The target was the ancillary SecYEG translocon subunit from Betaproteobacteria.

Target sequence: MSDHHFEAEEVDRLKDWWKRHGNWVSMLFALGLLSIAGWRAWGWYEDKQAQEAAEIYDRVVIASAKADLQALKQESGSLFEQYPKTAYAPLAALLSAKQHAFAGDLKTTTTLLQWVVDKGKDEGLVAVARLRLAAALLEDGKADEALTVLDAMKSAKSAESFELSRLDRRGDALISLGRKEEAVKAWEEALEKSMDDPGWKQLLQIKRDHAASSPGKTS

Starting nanobody binder, numbered sequentially along its chain: EVQLVESGGGLVQPGGSLRLSCAASGFTVSSVDMGWFRQAPGQEREFVAWITWSNGLTYYSDSAKGRFTISRDNAKNTVYLQMNSLKPEDTGVYFCAKNPDYLFHLYPKLSWGQGTQVTVSS

This is the structural model for those sequences.
Amino acid sequence: MSDHHFEAEEVDRLKDWWKRHGNWVSMLFALGLLSIAGWRAWGWYEDKQAQEAAEIYDRVVIASAKADLQALKQESGSLFEQYPKTAYAPLAALLSAKQHAFAGDLKTTTTLLQWVVDKGKDEGLVAVARLRLAAALLEDGKADEALTVLDAMKSAKSAESFELSRLDRRGDALISLGRKEEAVKAWEEALEKSMDDPGWKQLLQIKRDHAASSPGKTS
Amino acid sequence: EVQLVESGGGLVQPGGSLRLSCAASGFTVSSVDMGWFRQAPGQEREFVAWITWSNGLTYYSDSAKGRFTISRDNAKNTVYLQMNSLKPEDTGVYFCAKNPDYLFHLYPKLSWGQGTQVTVSS
């Protein structure tokens, strides 16, 4: 231990410096430690939230595989209430909506899809939810509401990938409302965007031509 | 995951009838548009019949109109094509088709089954 050879003048300068700046330095050090602790605690909280949400989501997947609508409702509901900010919540809603649609429960399907549209942050998942919501609304005889959902997609960045299906669904909704000229225009726009799929092209042509047939035909 | 399985094809005499079935799995037939195409030997697939899920409208090719009827059974998750007054020209492989399911298929093209052979000959 060679500390004992330290000169008294050097020790006194350190003591004087500490008296002048010690409170200030101690406060900065304490603030630094609190910031690190807060950052670590926040990271731990987020990891715990994700782990807990993942456990519930695993049960949602199991319930979906069994077509167990009661378990789907219970476990998805737990995700919506406890972990709505995690990515698992909108994924569970889409999976549950799919199984409820398969069982013919349009009310639950629509509610789950609307939740994804309202609360979802992923543009792709929201676009999928809008297309499925419009489809469910059309099946429920609510073609005007389906149009509103489809038109809301028009301004979204993700709409480019879904534009062909959006226009086709828009044509279906318009024909249900008796708006034949607008339906023809929607399918003509879809044909301009159609890919190299001859089957889908044939289908769109037939829909357009059927809608464009003589106005003398009543519904 | 998504599957379309056709059945009900076979050999039949002219004037006979067949009923084709398309059993769907991985999606609901009430949530997509579905239909039938056929392919004769040495020819391209041609449209036969289509049913929209939303408003139940049906569409037929000129050759199918009046003889074929498309329908669906939501409880069995199955789409049917009832083919009456069959002619030798109806011979071919009949494919079930559906529009895209954007959860699993992001590309704008139809999904197809494997097909079922229909042969109309004496």

Every structure and every effect on binding described here was predicted by computation, not measured.

## Variant 1: D33R/S54H/F104D

Binder D33, in CDR1, formed a salt bridge with target R169 and lay near the like-charged D172. Binder S54, in CDR2, rested against target L138, while F104 in CDR3 had no steady partner. Together, the changes were predicted to impair binding severely, and the starting design remained the baseline. No reliable bound structure emerged. Reversing the charge opposite target R169 was a plausible cause, though it was not tested alone.

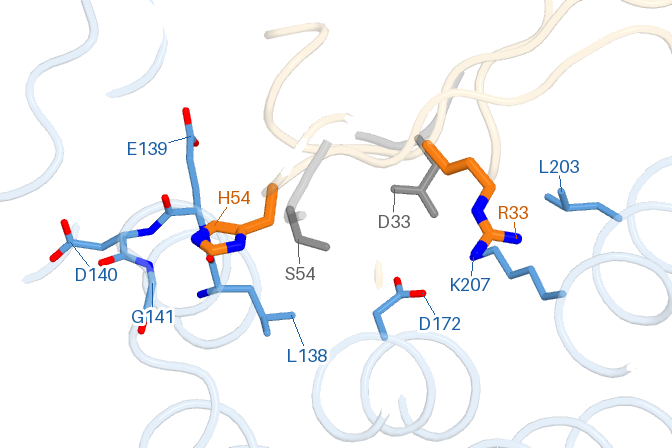
D33R and S54H on the earlier design's pose near target L138, E139 and D172, with old side chains gray, new ones orange and target residues blue. These views use one predicted model apiece and draw its polar contacts as dashes; some don't hold up in repeat predictions, and the text doesn't count them.

## Variant 2: N99D/P100N

In the binder's CDR3, N99 grazed target R169 and P100 lay against target W200. Predicted binding was essentially unchanged, so the baseline stood. The binder shifted, with D99 meeting target W200 and N100 making no steady contact. One contact may simply have replaced the other.

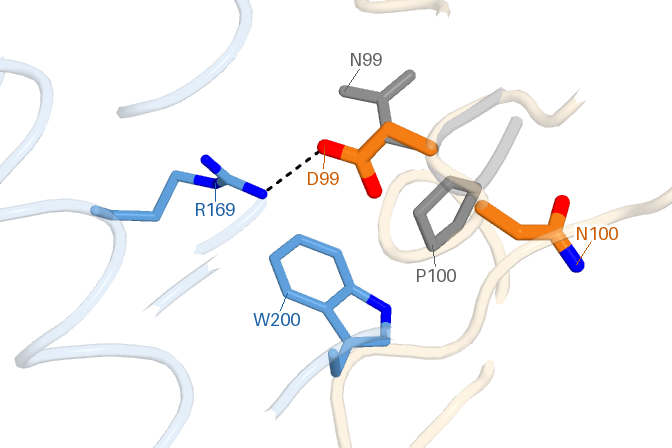
N99D/P100N with target R169 and W200, the old binder overlaid on the new pose.

## Variant 3: T28P/L57Q/P100A

Binder T28 in CDR1 touched target F102, L57 in CDR2 brushed target I175, and P100 met target W200. This combination was predicted to stabilize the complex and became the baseline. P28 still touched target F102, Q57 grazed target H210, and A100 had no steady partner. Proline restricts the backbone and may have steadied CDR1, but the contacts did not explain the gain or single out one change.

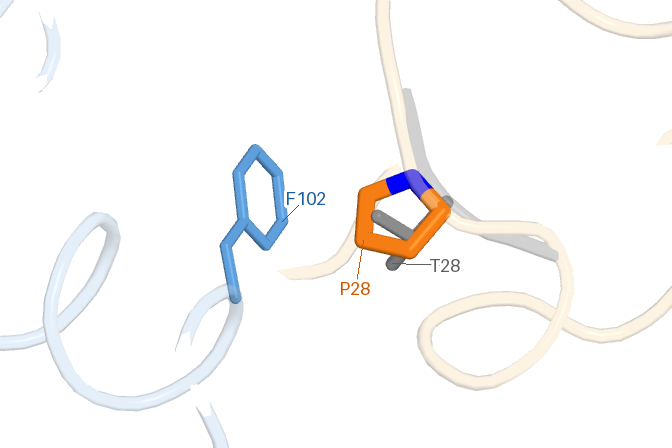
T28P beside target F102, the old binder overlaid on the new pose.

## Variant 4: L110V

Binder L110, in CDR3, nestled against target G199 and W200 and made a backbone hydrogen bond to target D197. Valine was predicted to destabilize the complex greatly and was discarded. The binder could no longer be placed with confidence. Valine is also hydrophobic, but it is shorter and branches nearer the backbone, which suggested that shape mattered here.

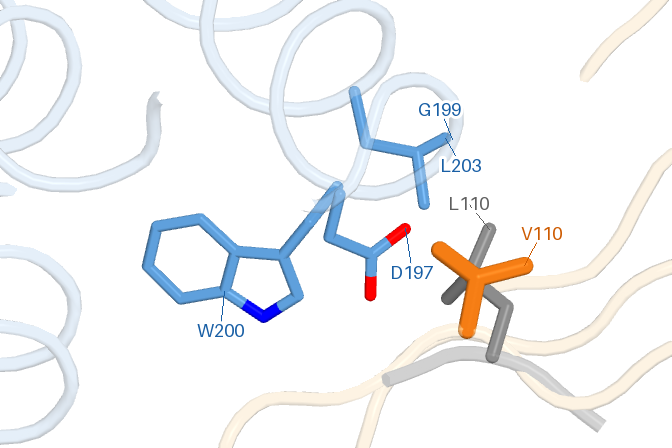
L110V with target D197, G199, W200 and L203.

## Variant 5: Y59R

Binder Y59, in CDR2, lay across I206, K207 and H210 of a target helix. With arginine there, binding was predicted to be badly impaired, and the baseline was kept. No dependable pose was found. The change removed an aromatic ring and brought positive charge toward target K207, and either could have hurt.

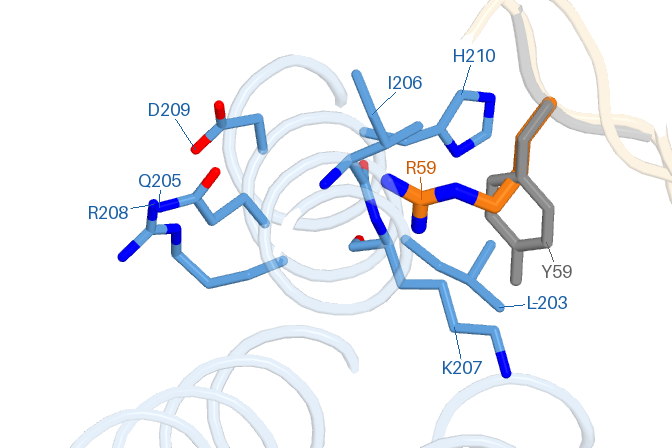
Y59R on the earlier design's pose, near target I206, K207 and H210.

## Variant 6: N55H/Y59Q

In the binder's CDR2, N55 only skimmed target E139 and S176, whereas Y59 covered target I206, K207 and H210. The pair was predicted to destabilize the complex sharply and was dropped. The bound arrangement was too uncertain to interpret. Loss of the ring would fit variant 5 as well, although N55H may have contributed.

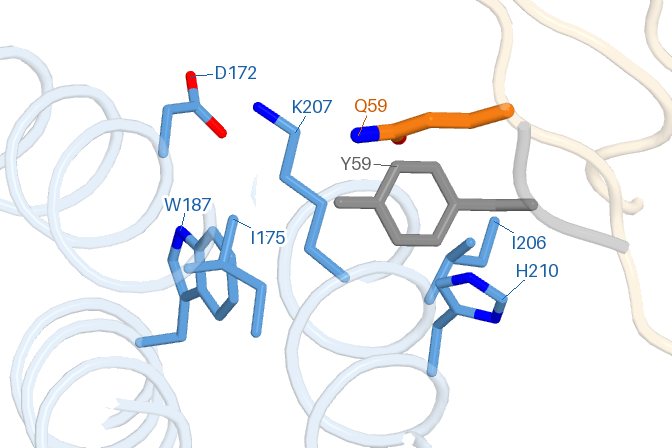
Y59Q among target residues including I206, K207 and H210.

## Variant 7: L103P

Binder L103, in CDR3, contacted target K98 and R132, with a backbone hydrogen bond to the latter. Proline was predicted to leave binding about the same and was not adopted. P103 touched target K98, A101 and F102. Binder Y102 also reached target F102, and binder F104 reached target K98 and A101. This new packing may have offset the lost hydrogen bond.

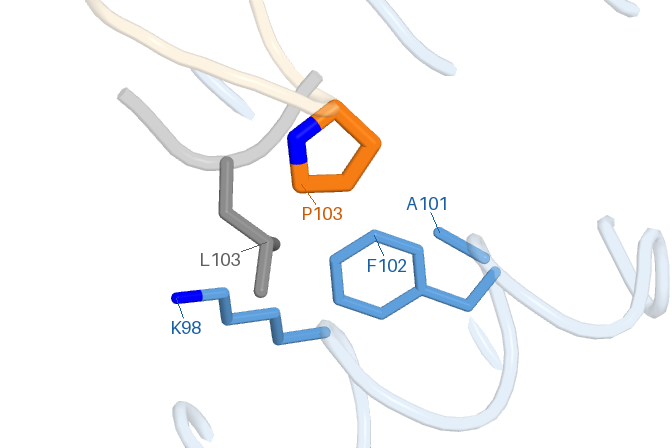
L103P with target K98, A101 and F102, the old binder overlaid on the new pose.

## Variant 8: L110R

Arginine replaced the binder leucine that met target D197, G199 and W200. It was predicted to impair binding, so leucine stayed. In a shifted pose, R110 retained only target W200. New contacts formed elsewhere, but binder R45 lost its backbone hydrogen bond to target Q202, and CDR3 lost packing against target F162 and L164. The long, charged side chain probably fitted leucine's site poorly.

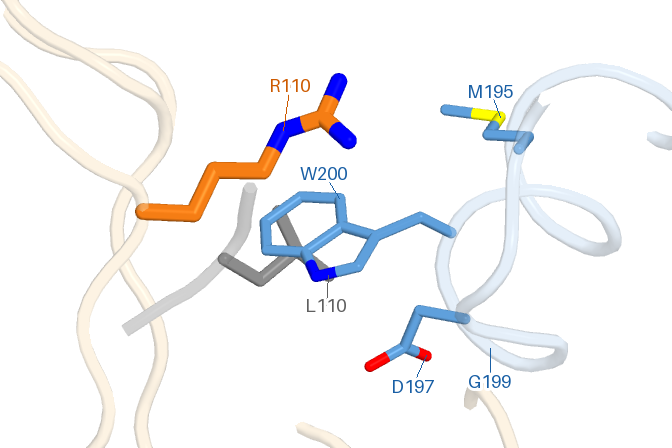
L110R with target M195, D197, G199 and W200.

## Variant 9: S54L/Y59F/L110D

Binder S54 touched target L138, Y59 lay on target I206, K207 and H210, and L110 engaged target D197, G199 and W200. The three changes were predicted to destabilize the complex, and none was kept. The pose moved, with L54 touching target L138 and E139 and F59 preserving the tyrosine's partners. D110 had no steady contact, making it the likeliest culprit, since aspartate offers little hydrophobic surface and could repel target D197.

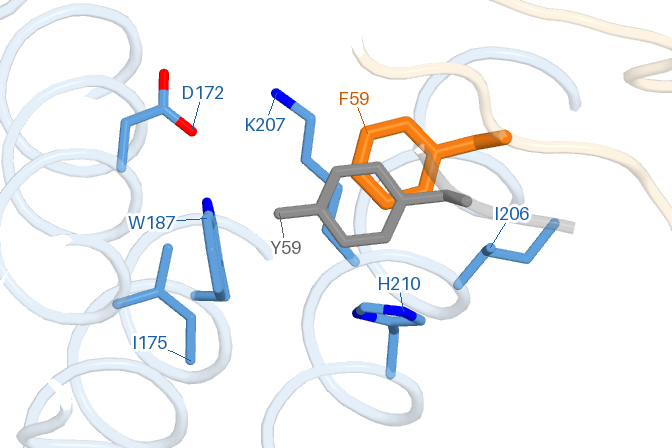
Y59F among target residues including I206, K207 and H210.

## Variant 10: D33E/K109Y/L110I

Binder D33 sat near target D172, K109 in CDR3 brushed target D197 and W200, and L110 engaged target D197, G199 and W200. Binding was predicted to be impaired, leaving the baseline in place. E33 gained a salt bridge to target K207 but lay near two target acids, D168 and D172. Y109 remained peripheral, and I110 kept the packing without the hydrogen bond. Either charge repulsion or that missing bond could have been responsible.

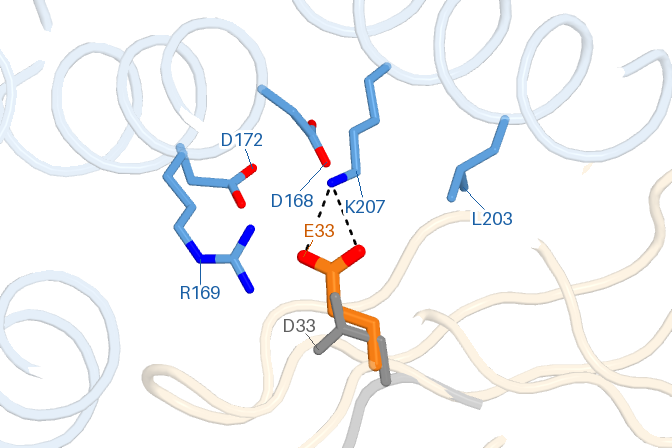
D33E near target D168, R169, D172 and K207.

## Variant 11: L110S

Small, polar serine replaced binder L110 beside target D197, G199 and W200. The change was predicted to impair binding heavily and was set aside. S110 made no steady contact, and as the binder shifted, its W53 left target E139 and its L106 left target F162. Leucine therefore appeared to help position the wider interface.

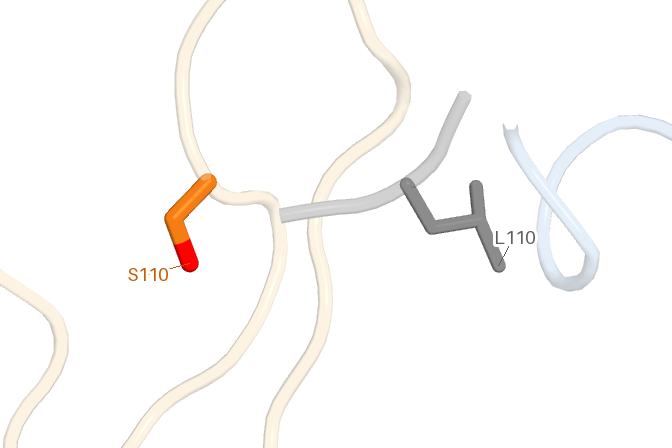
L110S, the old binder overlaid on the new pose, with no target residue near enough to draw.

## Variant 12: F104M

Binder F104, in CDR3, made only glancing contact with target R132. Methionine was predicted to improve binding, and this variant became the baseline. M104 settled against target L131, S165 and R169. Elsewhere, binder F27 gained target F102, binder S54 lost target L138, and binder D33 moved away from target D172. The flexible hydrophobic chain probably reached a surface that the rigid ring could not.

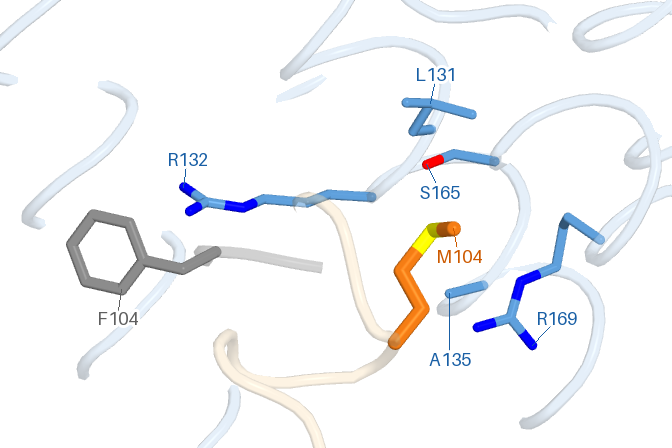
F104M near target L131, S165 and R169, the old binder overlaid on the new pose.

## Variant 13: F27Y/K109N/L110H

Binder F27, in CDR1, leaned on target F102, K109 grazed target D197, and L110 held target D197, G199 and W200. The set was predicted to destabilize the complex severely and was rejected. In the altered pose, Y27 merely brushed target K98, while N109 and H110 had no steady partners. Binder D101 also lost its salt bridge to target R132. Earlier variants pointed to the loss of leucine, but the other changes may have added to the cost.

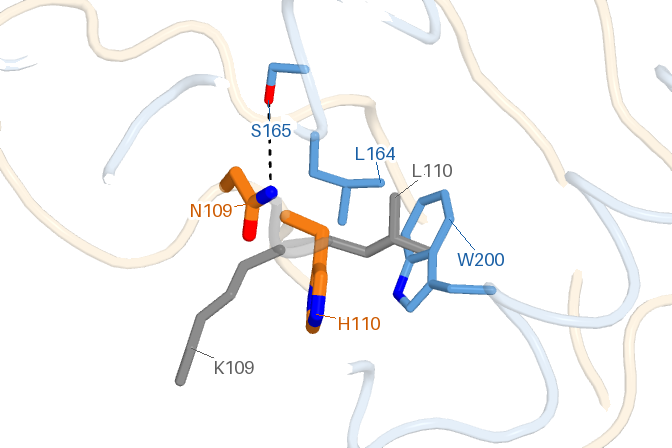
K109N and L110H with target L164, S165 and W200, the old binder overlaid on the new pose.

## Variant 14: S31T/S54A

Binder S31, in CDR1, touched target F102, and S54 now only skimmed target E139. These changes were predicted to stabilize the complex, and both entered the baseline. T31 stayed on target F102 and A54 met target L138, although binder D33 again approached target D172. Slightly more nonpolar side chains may have suited these hydrophobic partners, but their separate contributions were unknown.

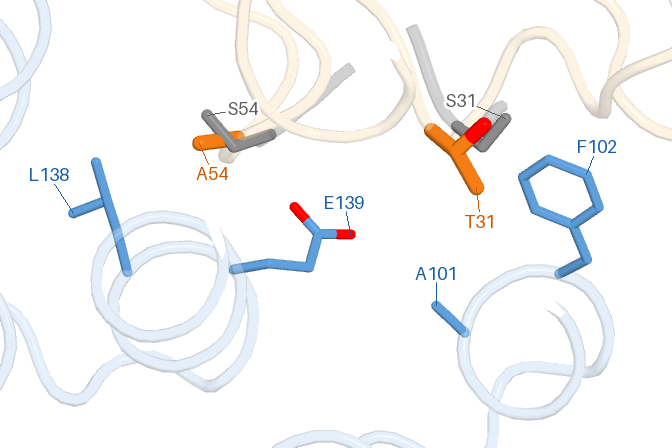
S31T/S54A with target A101, F102, L138 and E139.

## Variant 15: L110I

Binder L110, still against target D197, G199 and W200, was exchanged for its isomer. Isoleucine was predicted to impair binding greatly, so the baseline held. I110 kept both the packing and the hydrogen bond, so local contacts did not explain the result. Farther away, binder F27, D101 and Y102 lost their respective contacts with target F102, R132 and A101. Branching near the backbone, as in valine, may have strained the loop.

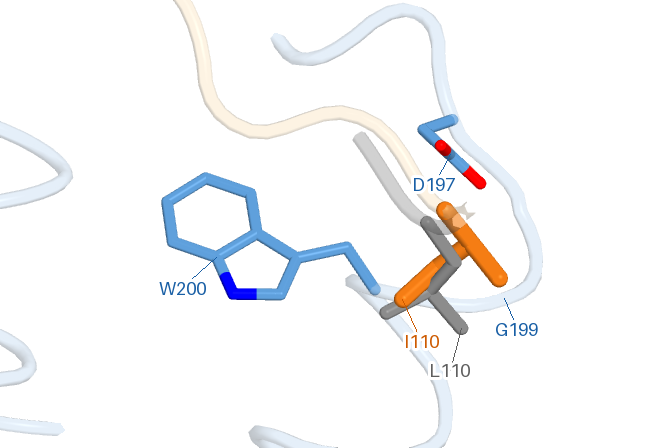
L110I with target D197, G199 and W200.

## Variant 16: Y59G

Glycine removed the binder side chain that spanned target I206, K207 and H210. The complex was predicted to be strongly destabilized, and tyrosine was retained. G59 only grazed target H210, and the binder moved, gaining some contacts while its F27 and T31 lost target F102. As with arginine and glutamine, the missing ring was a likely cause.

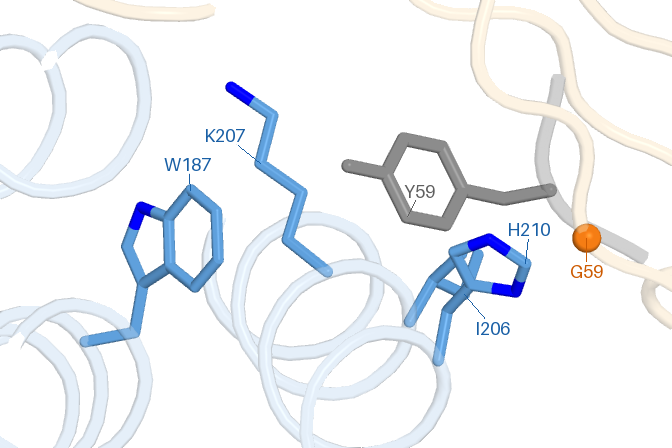
Y59G with target W187, I206, K207 and H210.

## What the predictions favored

The best design was variant 14, carrying T28P/S31T/S54A/L57Q/P100A/F104M. Together these changes were predicted to improve binding greatly over the start, and the interface was modelled with confidence.

Final sequence: EVQLVESGGGLVQPGGSLRLSCAASGFPVSTVDMGWFRQAPGQEREFVAWITWANGQTYYSDSAKGRFTISRDNAKNTVYLQMNSLKPEDTGVYFCAKNADYLMHLYPKLSWGQGTQVTVSS

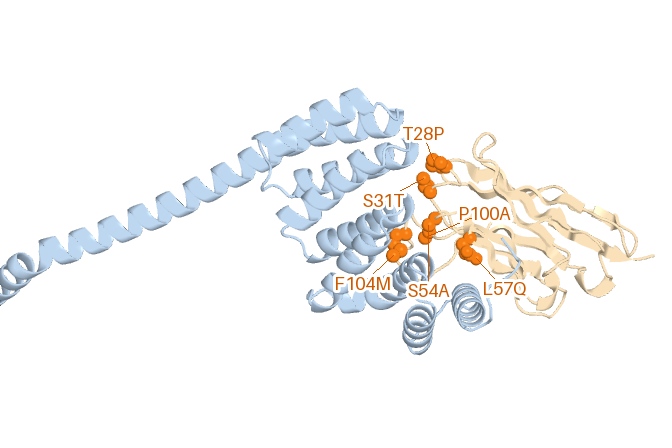
The whole final complex, with the target pale blue, the binder pale orange and side chains that differ from the start as orange spheres.

The predictions favored keeping two binder residues above all: leucine at 110, against target G199 and W200 with a backbone hydrogen bond to D197, and an aromatic ring at 59, across target I206, K207 and H210. Tyrosine was the supported choice at 59, since phenylalanine kept the contacts but was never tested alone. Binder F37, R45, F47 and W50 engaged the same target helix and were never varied.

At binder position 104, flexible methionine, which ended against target L131, was favored over phenylalanine. Compact side chains with nonpolar surface were favored at binder 28 and 31, facing target F102, and at 54, facing target L138, though only as parts of combinations. The acidic binder residues D33 and D101 supplied salt bridges to target R169 and R132.

The predictions argued against removing the ring at binder position 59 and against every replacement tried at 110, even valine and isoleucine. More tentatively, they discouraged reversing the charge of binder D33 or lengthening its side chain.